Nanobody mutations at the phosducin domain of phosducin-like protein 3

The target is the phosducin domain of human phosducin-like protein 3. The site spans helices, strands and loops, with a largely hydrophobic patch beside an acidic turn.

Target sequence: EAEEEQRILQQSVVKTYEDMTLEELEDHEDEFNEEDERAIEMYRRRRLAEWKATKLKNKFGEVLEISGKDYVQEVTKAGEGLWVILHLYKQGIPLCALINQHLSGLARKFPDVKFIKAISTTCIPNYPDRNLPTIFVYLEGDIKAQFIG

Starting nanobody: QVQLQESGGGLVQAGGSLRLSCTTSGFTFDFSVMSWFRQAPGEEREFVGAINWNGDITDYADSVKGRFTISRDNAKNTFYLQMNSLKTEDTAVYYCAKINIPFLTRSDDEFKYWGQGTQVTVSS

The predicted pose of the binder on its target:
Amino acid sequence: EAEEEQRILQQSVVKTYEDMTLEELEDHEDEFNEEDERAIEMYRRRRLAEWKATKLKNKFGEVLEISGKDYVQEVTKAGEGLWVILHLYKQGIPLCALINQHLSGLARKFPDVKFIKAISTTCIPNYPDRNLPTIFVYLEGDIKAQFIG
Amino acid sequence: QVQLQESGGGLVQAGGSLRLSCTTSGFTFDFSVMSWFRQAPGEEREFVGAINWNGDITDYADSVKGRFTISRDNAKNTFYLQMNSLKTEDTAVYYCAKINIPFLTRSDDEFKYWGQGTQVTVSS
């Protein structure tokens, strides 16, 4: 009977640290032992890092110029749920210049979409000029649409 | 979504040959690098070979160069590993892997999609 009540109390006292907000964690700091304090601090730091990364990803507004060295970091690993529009171009092709001009305006209109341009041969060795302009639409590392030539 | 399925593994005698296949589904444009990796029990996963999106550039680990050939058939969404002159040290689980980038890479942590693996056993 006392053991049953103690089991119920132990079950009712358990609240996962993962469900608590930062404010709730601060309000309950005096109730935690040293092991709990380390776990809470690790969780707090992880949540802050996740929040900062999300805020940065949602604040585009300009077209980013990259080369092939940056392709994985900027395009395929740009982030969960993040649409990436990649324009592969070459200087001196008039349609490429026109598209690049419009990309700047689109980047301002859709700051939650990552717009990128790159000189095509820096990304794809020997990419034929007849394929330019090329536009790839990525989501989470997958090409969802393409427009070639 | 994108799924990779290996086939063609099995038991083979040393000196023999075996052809592995990896069929992909879930994406219509195959602008990707495909790679084969292998892992023997108690060992780290090892790069075997890679092929670029249109098949004209390949790369091989030194341990298999001259014996193994990687190829792809984009019309069938299928990638192949032809293994000749097999040795007992080729015994491993073989994995195909895929990533939508234009560069060849040997780093297994850069590949997004992986098959479940197929066992190759080379007996003496």
């Amino acid at each position: 009977e006392a053991e049953e009540e103690q089991r119920i109390l132990q079950q009712s006292v358990v609240k996962t640290y993962e469900d608590m907000t930062l404010e709730e964690l601060e309000d309950h700091e005096d109730e935690f032992n040293e092991e709990d304090e380390r776990a809470i601090e690790m969780y707090r730091r992880r949540r802050l890092a996740e929040w900062k990364a999300t805020k940065l990803k949602n604040k585009f507004g300009e077209v980013l110029e990259i080369s092939g060295k940056d392709y994985v970091q900027e395009v395929t690993k740009a982030g969960e749920g993040l649409w990436v529009i990649l324009h592969l171009y070459k200087q001196g092709i008039p349609l490429c210049a026109l598209i690049n001009q419009h990309l700047s305006g689109l980047a301002r209109k859709f700051p939650d979409v990552k717009f990128i341009k790159a000189i095509s041969t820096t990304c794809i060795p020997n990419y034929p000029d007849r394929n330019l302009p090329t536009i790839f639409v990525y989501l989470e590392g997958d090409i969802k649409a393409q427009f070639i030539g | 979504q994108v799924q990779l399925q290996e086939s063609g593994g099995g038991l083979v005698q040393a000196g023999g040959s075996l052809r592995l296949s990896c069929t992909t589904s879930g994406f219509t444009f195959d602008f990707s690098v495909m790679s084969w990796f292998r892992q023997a029990p108690g060992e780290e996963r090892e790069f075997v070979g890679a092929i670029n999106w249109n098949g004209d550039i390949t790369d091989y680990a030194d341990s298999v160069k001259g014996r193994f050939t990687i190829s792809r058939d984009n019309a069938k969404n299928t990638f192949y590993l032809q293994m000749n002159s097999l040795k007992t040290e080729d015994t491993a689980v073989y994995y195909c892997a895929k990533i939508n980038i234009p560069f060849l890479t040997r780093s297994d942590d850069e590949f997004k999609y992986w098959g479940q693996g197929t066992q190759v056993t080379v007996s003496s």

On the target, Tyr71, Ile124, Phe136, Tyr138 and Ile143 line the patch, and Glu140, Gly141 and Asp142 form the turn. Numbering runs sequentially along each chain and follows no antibody scheme. Nothing here is measured: all structures and effects on binding are a model's predictions.

The first variant is Asn100Ser in CDR3. The binder's Asn100 makes a backbone hydrogen bond to target Tyr138 and also bonds to the backbone of Gly141. The variant scores level with the start and is not kept. Serine retains the Tyr138 bond and trades the Gly141 bond for contact with Ile143, possibly an even exchange.

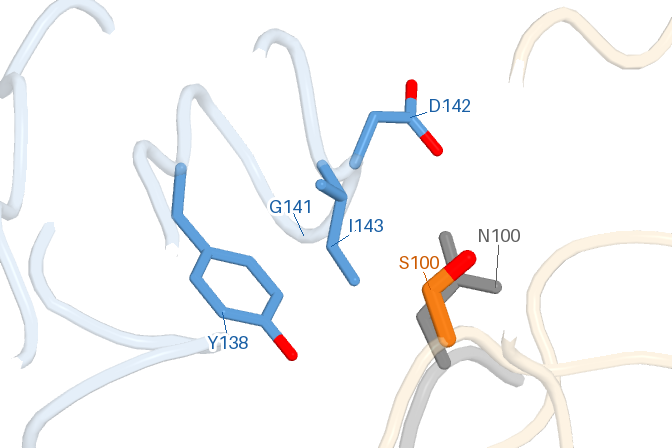
Asn100Ser, with the old side chain gray, the new one orange, and target Tyr138, Gly141, Asp142 and Ile143 blue. Dashes in these pictures mark polar contacts in a single prediction; the text counts only contacts that most of the models share.

Ile101Val shortens a CDR3 side chain that rests on target Tyr71, Val72 and Thr76. No real change is expected, and isoleucine stays. Valine reaches the same helical residues, which may be why the missing carbon matters little here.

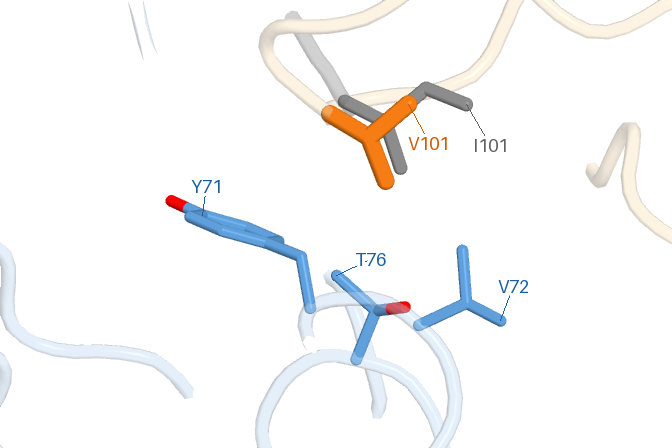
Ile101Val beside target Tyr71, Val72 and Thr76.

Asp109Gln removes the charge from a CDR3 residue that only grazes target Lys77. It scores about the same as the start, which remains the best design so far. The variant has no reliable modelled placement, so its contacts cannot be interpreted.

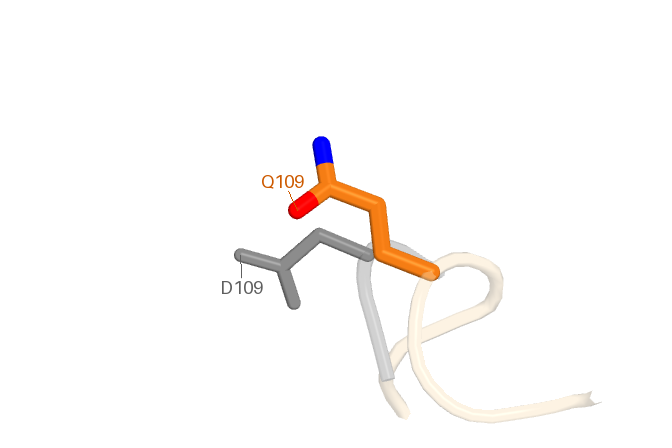
Asp109Gln, with no target residue near enough to draw.

Phe31Leu replaces a CDR1 ring lying against target Ile124, Phe136 and Ile143. The mutation is expected to hurt and is dropped. Its complex is uncertain, but a smaller, nonaromatic side chain plausibly covers this hydrophobic surface less well.

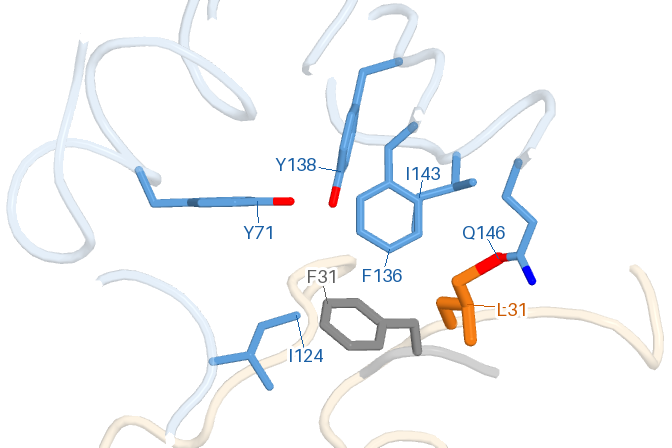
Phe31Leu among target residues including Ile124, Phe136 and Ile143.

Asn100Asp puts an acid in place of the binder asparagine that bonds to target Tyr138 and Gly141. It scores above the start and becomes the best design so far. Aspartate keeps the Tyr138 bond, gives up Gly141, lies against Asp142 and Ile143, and hydrogen bonds to the Ile143 backbone. A carboxylate is a good acceptor for a backbone NH, so this bond may outweigh the like charge of nearby Asp142. Serine also touches Ile143, but has neither the bond nor the gain.

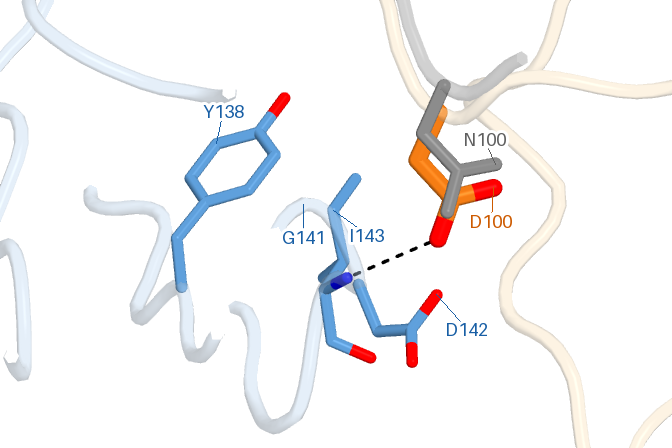
Asn100Asp with target Tyr138, Gly141, Asp142 and Ile143.

On this new background, Lys112Leu changes a CDR3 lysine that forms a salt bridge with target Asp142 and a hydrogen bond to the Glu140 backbone. The variant scores far below the best design so far and is discarded. No dependable pose emerges, but leucine's side chain can make neither polar interaction, which likely explains the loss.

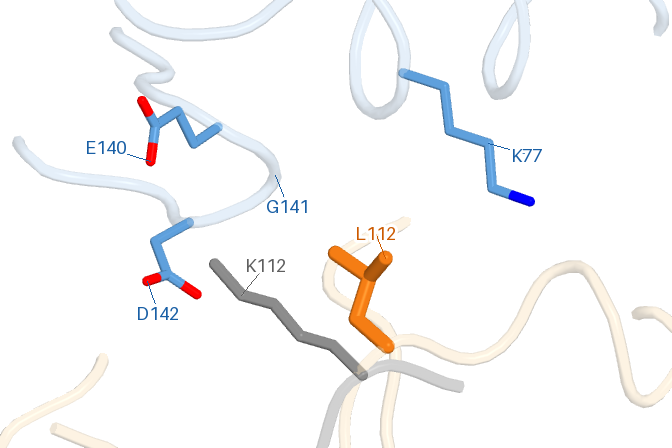
Lys112Leu near target Lys77, Glu140, Gly141 and Asp142.

Phe29Leu alters a CDR1 ring that now lies along target Ile143, Lys144, Ala145 and Gln146. The predicted effect is neutral, and phenylalanine is retained. Leucine finds no lasting contact, while binder Phe31 shifts from target Gln146 and Ile148 toward Ile124 and Ile143. Either the Phe29 contacts contribute little or that shift may compensate.

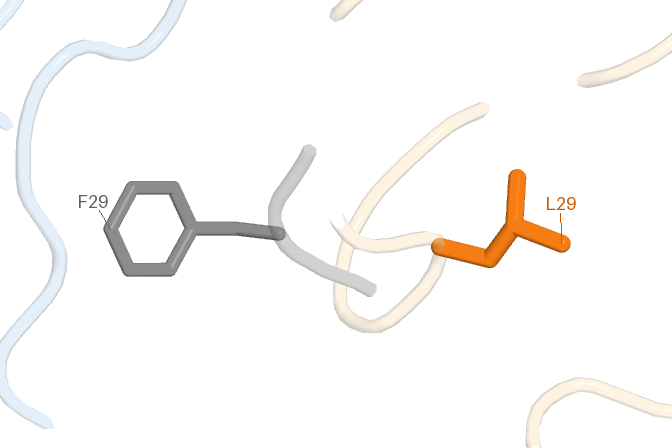
Phe29Leu, with the old binder overlaid on the new pose and no target residue close enough to draw.

Asp100His exchanges the binder aspartate, bonded to target Tyr138 and the Ile143 backbone, for a bulkier ring. It probably scores below the best design so far, so aspartate stays. Histidine keeps the Tyr138 bond and touches Tyr138 and Ile143, but lacks the Ile143 backbone bond, consistent with that bond being useful.

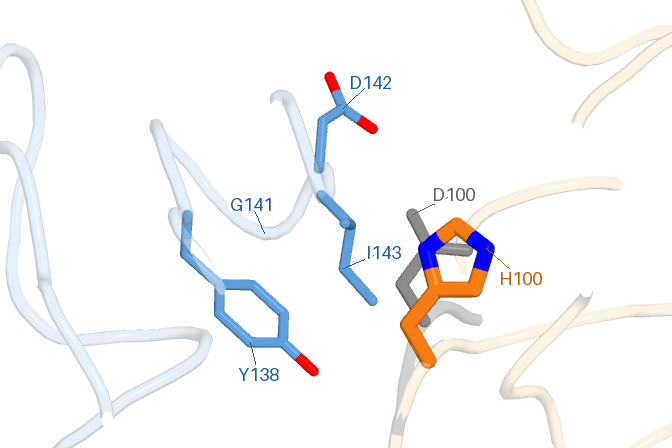
Asp100His with target Tyr138, Gly141, Asp142 and Ile143.

Ile101Val returns, now next to binder Asp100, where the isoleucine touches target Tyr71 and Thr76. This time it is expected to hurt, and it is not kept. Valine holds both contacts, but CDR1 rearranges: binder Phe29 leaves target Ile143 through Ala145, and binder Asp30 bonds to target Gln146. The local contacts do not explain the drop, though the cost of this mutation appears to depend on its neighbor.

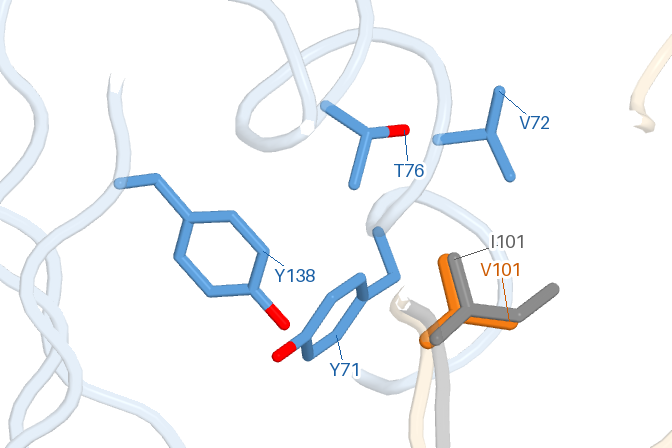
Ile101Val with target Tyr71, Val72, Thr76 and Tyr138.

Thr105Val swaps a hydroxyl for a methyl at a CDR3 position with no persistent target contact. It scores above the best design so far and is carried forward with Asn100Asp. Valine makes no steady contact either, so the interface offers no explanation. An effect on the loop's own shape is one possibility.

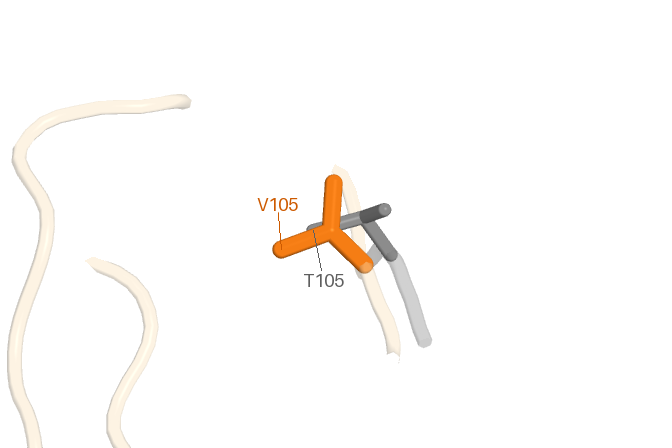
Thr105Val, with no target residue within drawing distance.

Lys112Leu is tried on Asn100Asp+Thr105Val, where the lysine still engages target Asp142 and the Glu140 backbone. Again it is expected to hurt badly, and lysine stays. The complex cannot be modelled with confidence, but the repeated result supports a need for a positive hydrogen bond donor at the acidic turn.

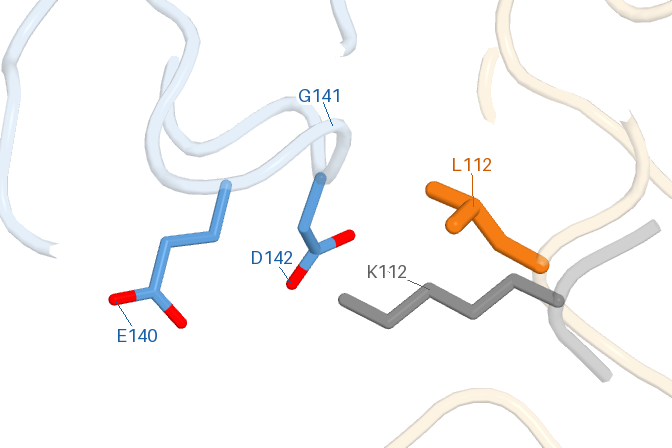
Lys112Leu beside target Glu140, Gly141 and Asp142.

Pro102Leu replaces a CDR3 proline that sits against target Tyr71, Cys123 and Ile124. The variant scores far above the best design so far and takes its place. Leucine contacts Ile124 and Phe136, while binder Phe29 loses its hold on target Ile143 through Ala145. The longer hydrophobic side chain probably fills the patch better by reaching Phe136, and releasing proline's backbone constraint may also contribute.

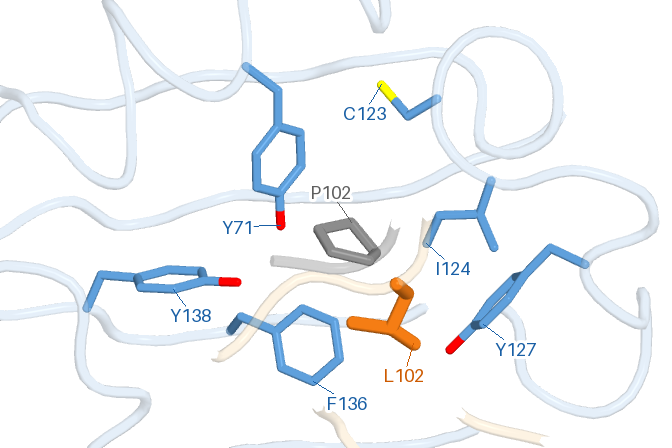
Pro102Leu among target residues including Tyr71, Cys123, Ile124 and Phe136.

Ile99Leu moves the branch point of a CDR3 side chain that just brushes target Gly141. It scores below the best design so far and is set aside. Leucine has no stable target contact; binder Lys112 loses its packing against target Asp142, and binder Phe103 picks up target Val72. Isoleucine may therefore act indirectly, by positioning the loop.

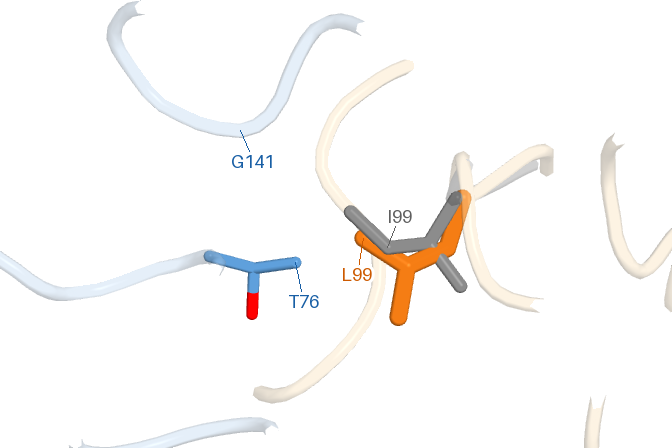
Ile99Leu near target Thr76 and Gly141.

Asp100Pro changes the binder residue that bonds through its backbone to target Tyr138 and also bonds to Ile143. It is expected to hurt severely and is rejected. The resulting pose is unreliable. Proline has neither a backbone NH nor a carboxylate, so it likely disrupts the Tyr138 pairing shared by every other residue tried here, along with the Ile143 bond.

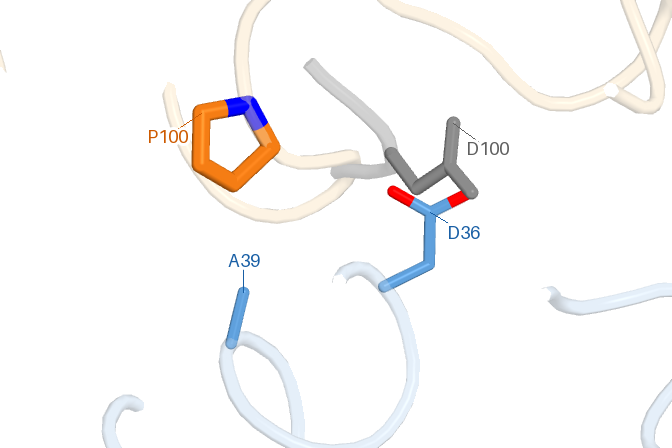
Asp100Pro, with the old binder overlaid on the new pose and target Asp36 and Ala39 drawn.

Asp56Leu changes a CDR2 residue in marginal contact with target Pro125. It scores on a par with the best design so far and is not adopted. Leucine does not settle against the target, suggesting that added hydrophobicity has little to act on at this edge.

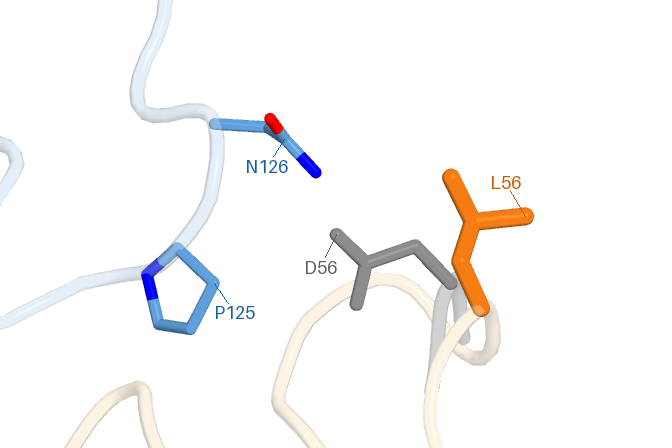
Asp56Leu near target Pro125 and Asn126.

The best design overall is Asn100Asp+Pro102Leu+Thr105Val. It scores far above the start, and its interface is predicted with confidence.

Final nanobody: QVQLQESGGGLVQAGGSLRLSCTTSGFTFDFSVMSWFRQAPGEEREFVGAINWNGDITDYADSVKGRFTISRDNAKNTFYLQMNSLKTEDTAVYYCAKIDILFLVRSDDEFKYWGQGTQVTVSS

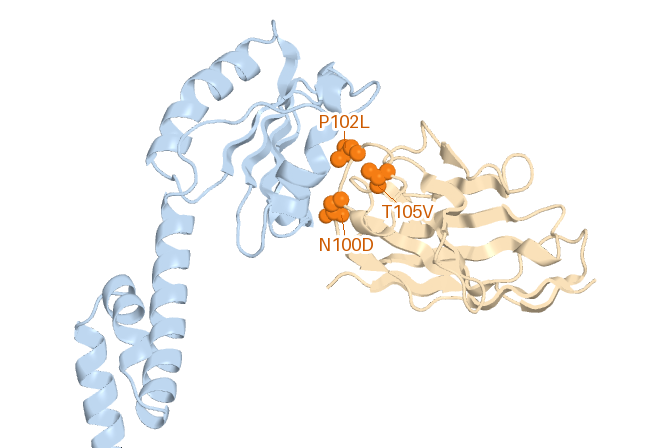
The final complex, with the target pale blue, the binder pale orange and side chains that differ from the start as orange spheres.

The predictions favor a binder that covers the hydrophobic patch with sizeable nonpolar side chains. Binder Leu102 meets target Ile124 and Phe136, the aromatic Phe31 lies over target Phe136 and Ile143, and Ile101 and Phe103 rest on target Tyr71. Around the acidic turn they favor specific polar partners: aspartate at binder position 100, bonding to target Tyr138 and the Ile143 backbone, and lysine at 112, pairing with target Asp142 and the Glu140 backbone. Isoleucine at 99 and valine at 105 are preferred despite little or no direct contact.

The predictions argue against proline, and probably histidine, at binder position 100, against leucine at 31, 99 or 112, and against shortening Ile101 once Asp100 is present. The mutations tried at 29, 56 and 109 are tolerated but bring no expected gain.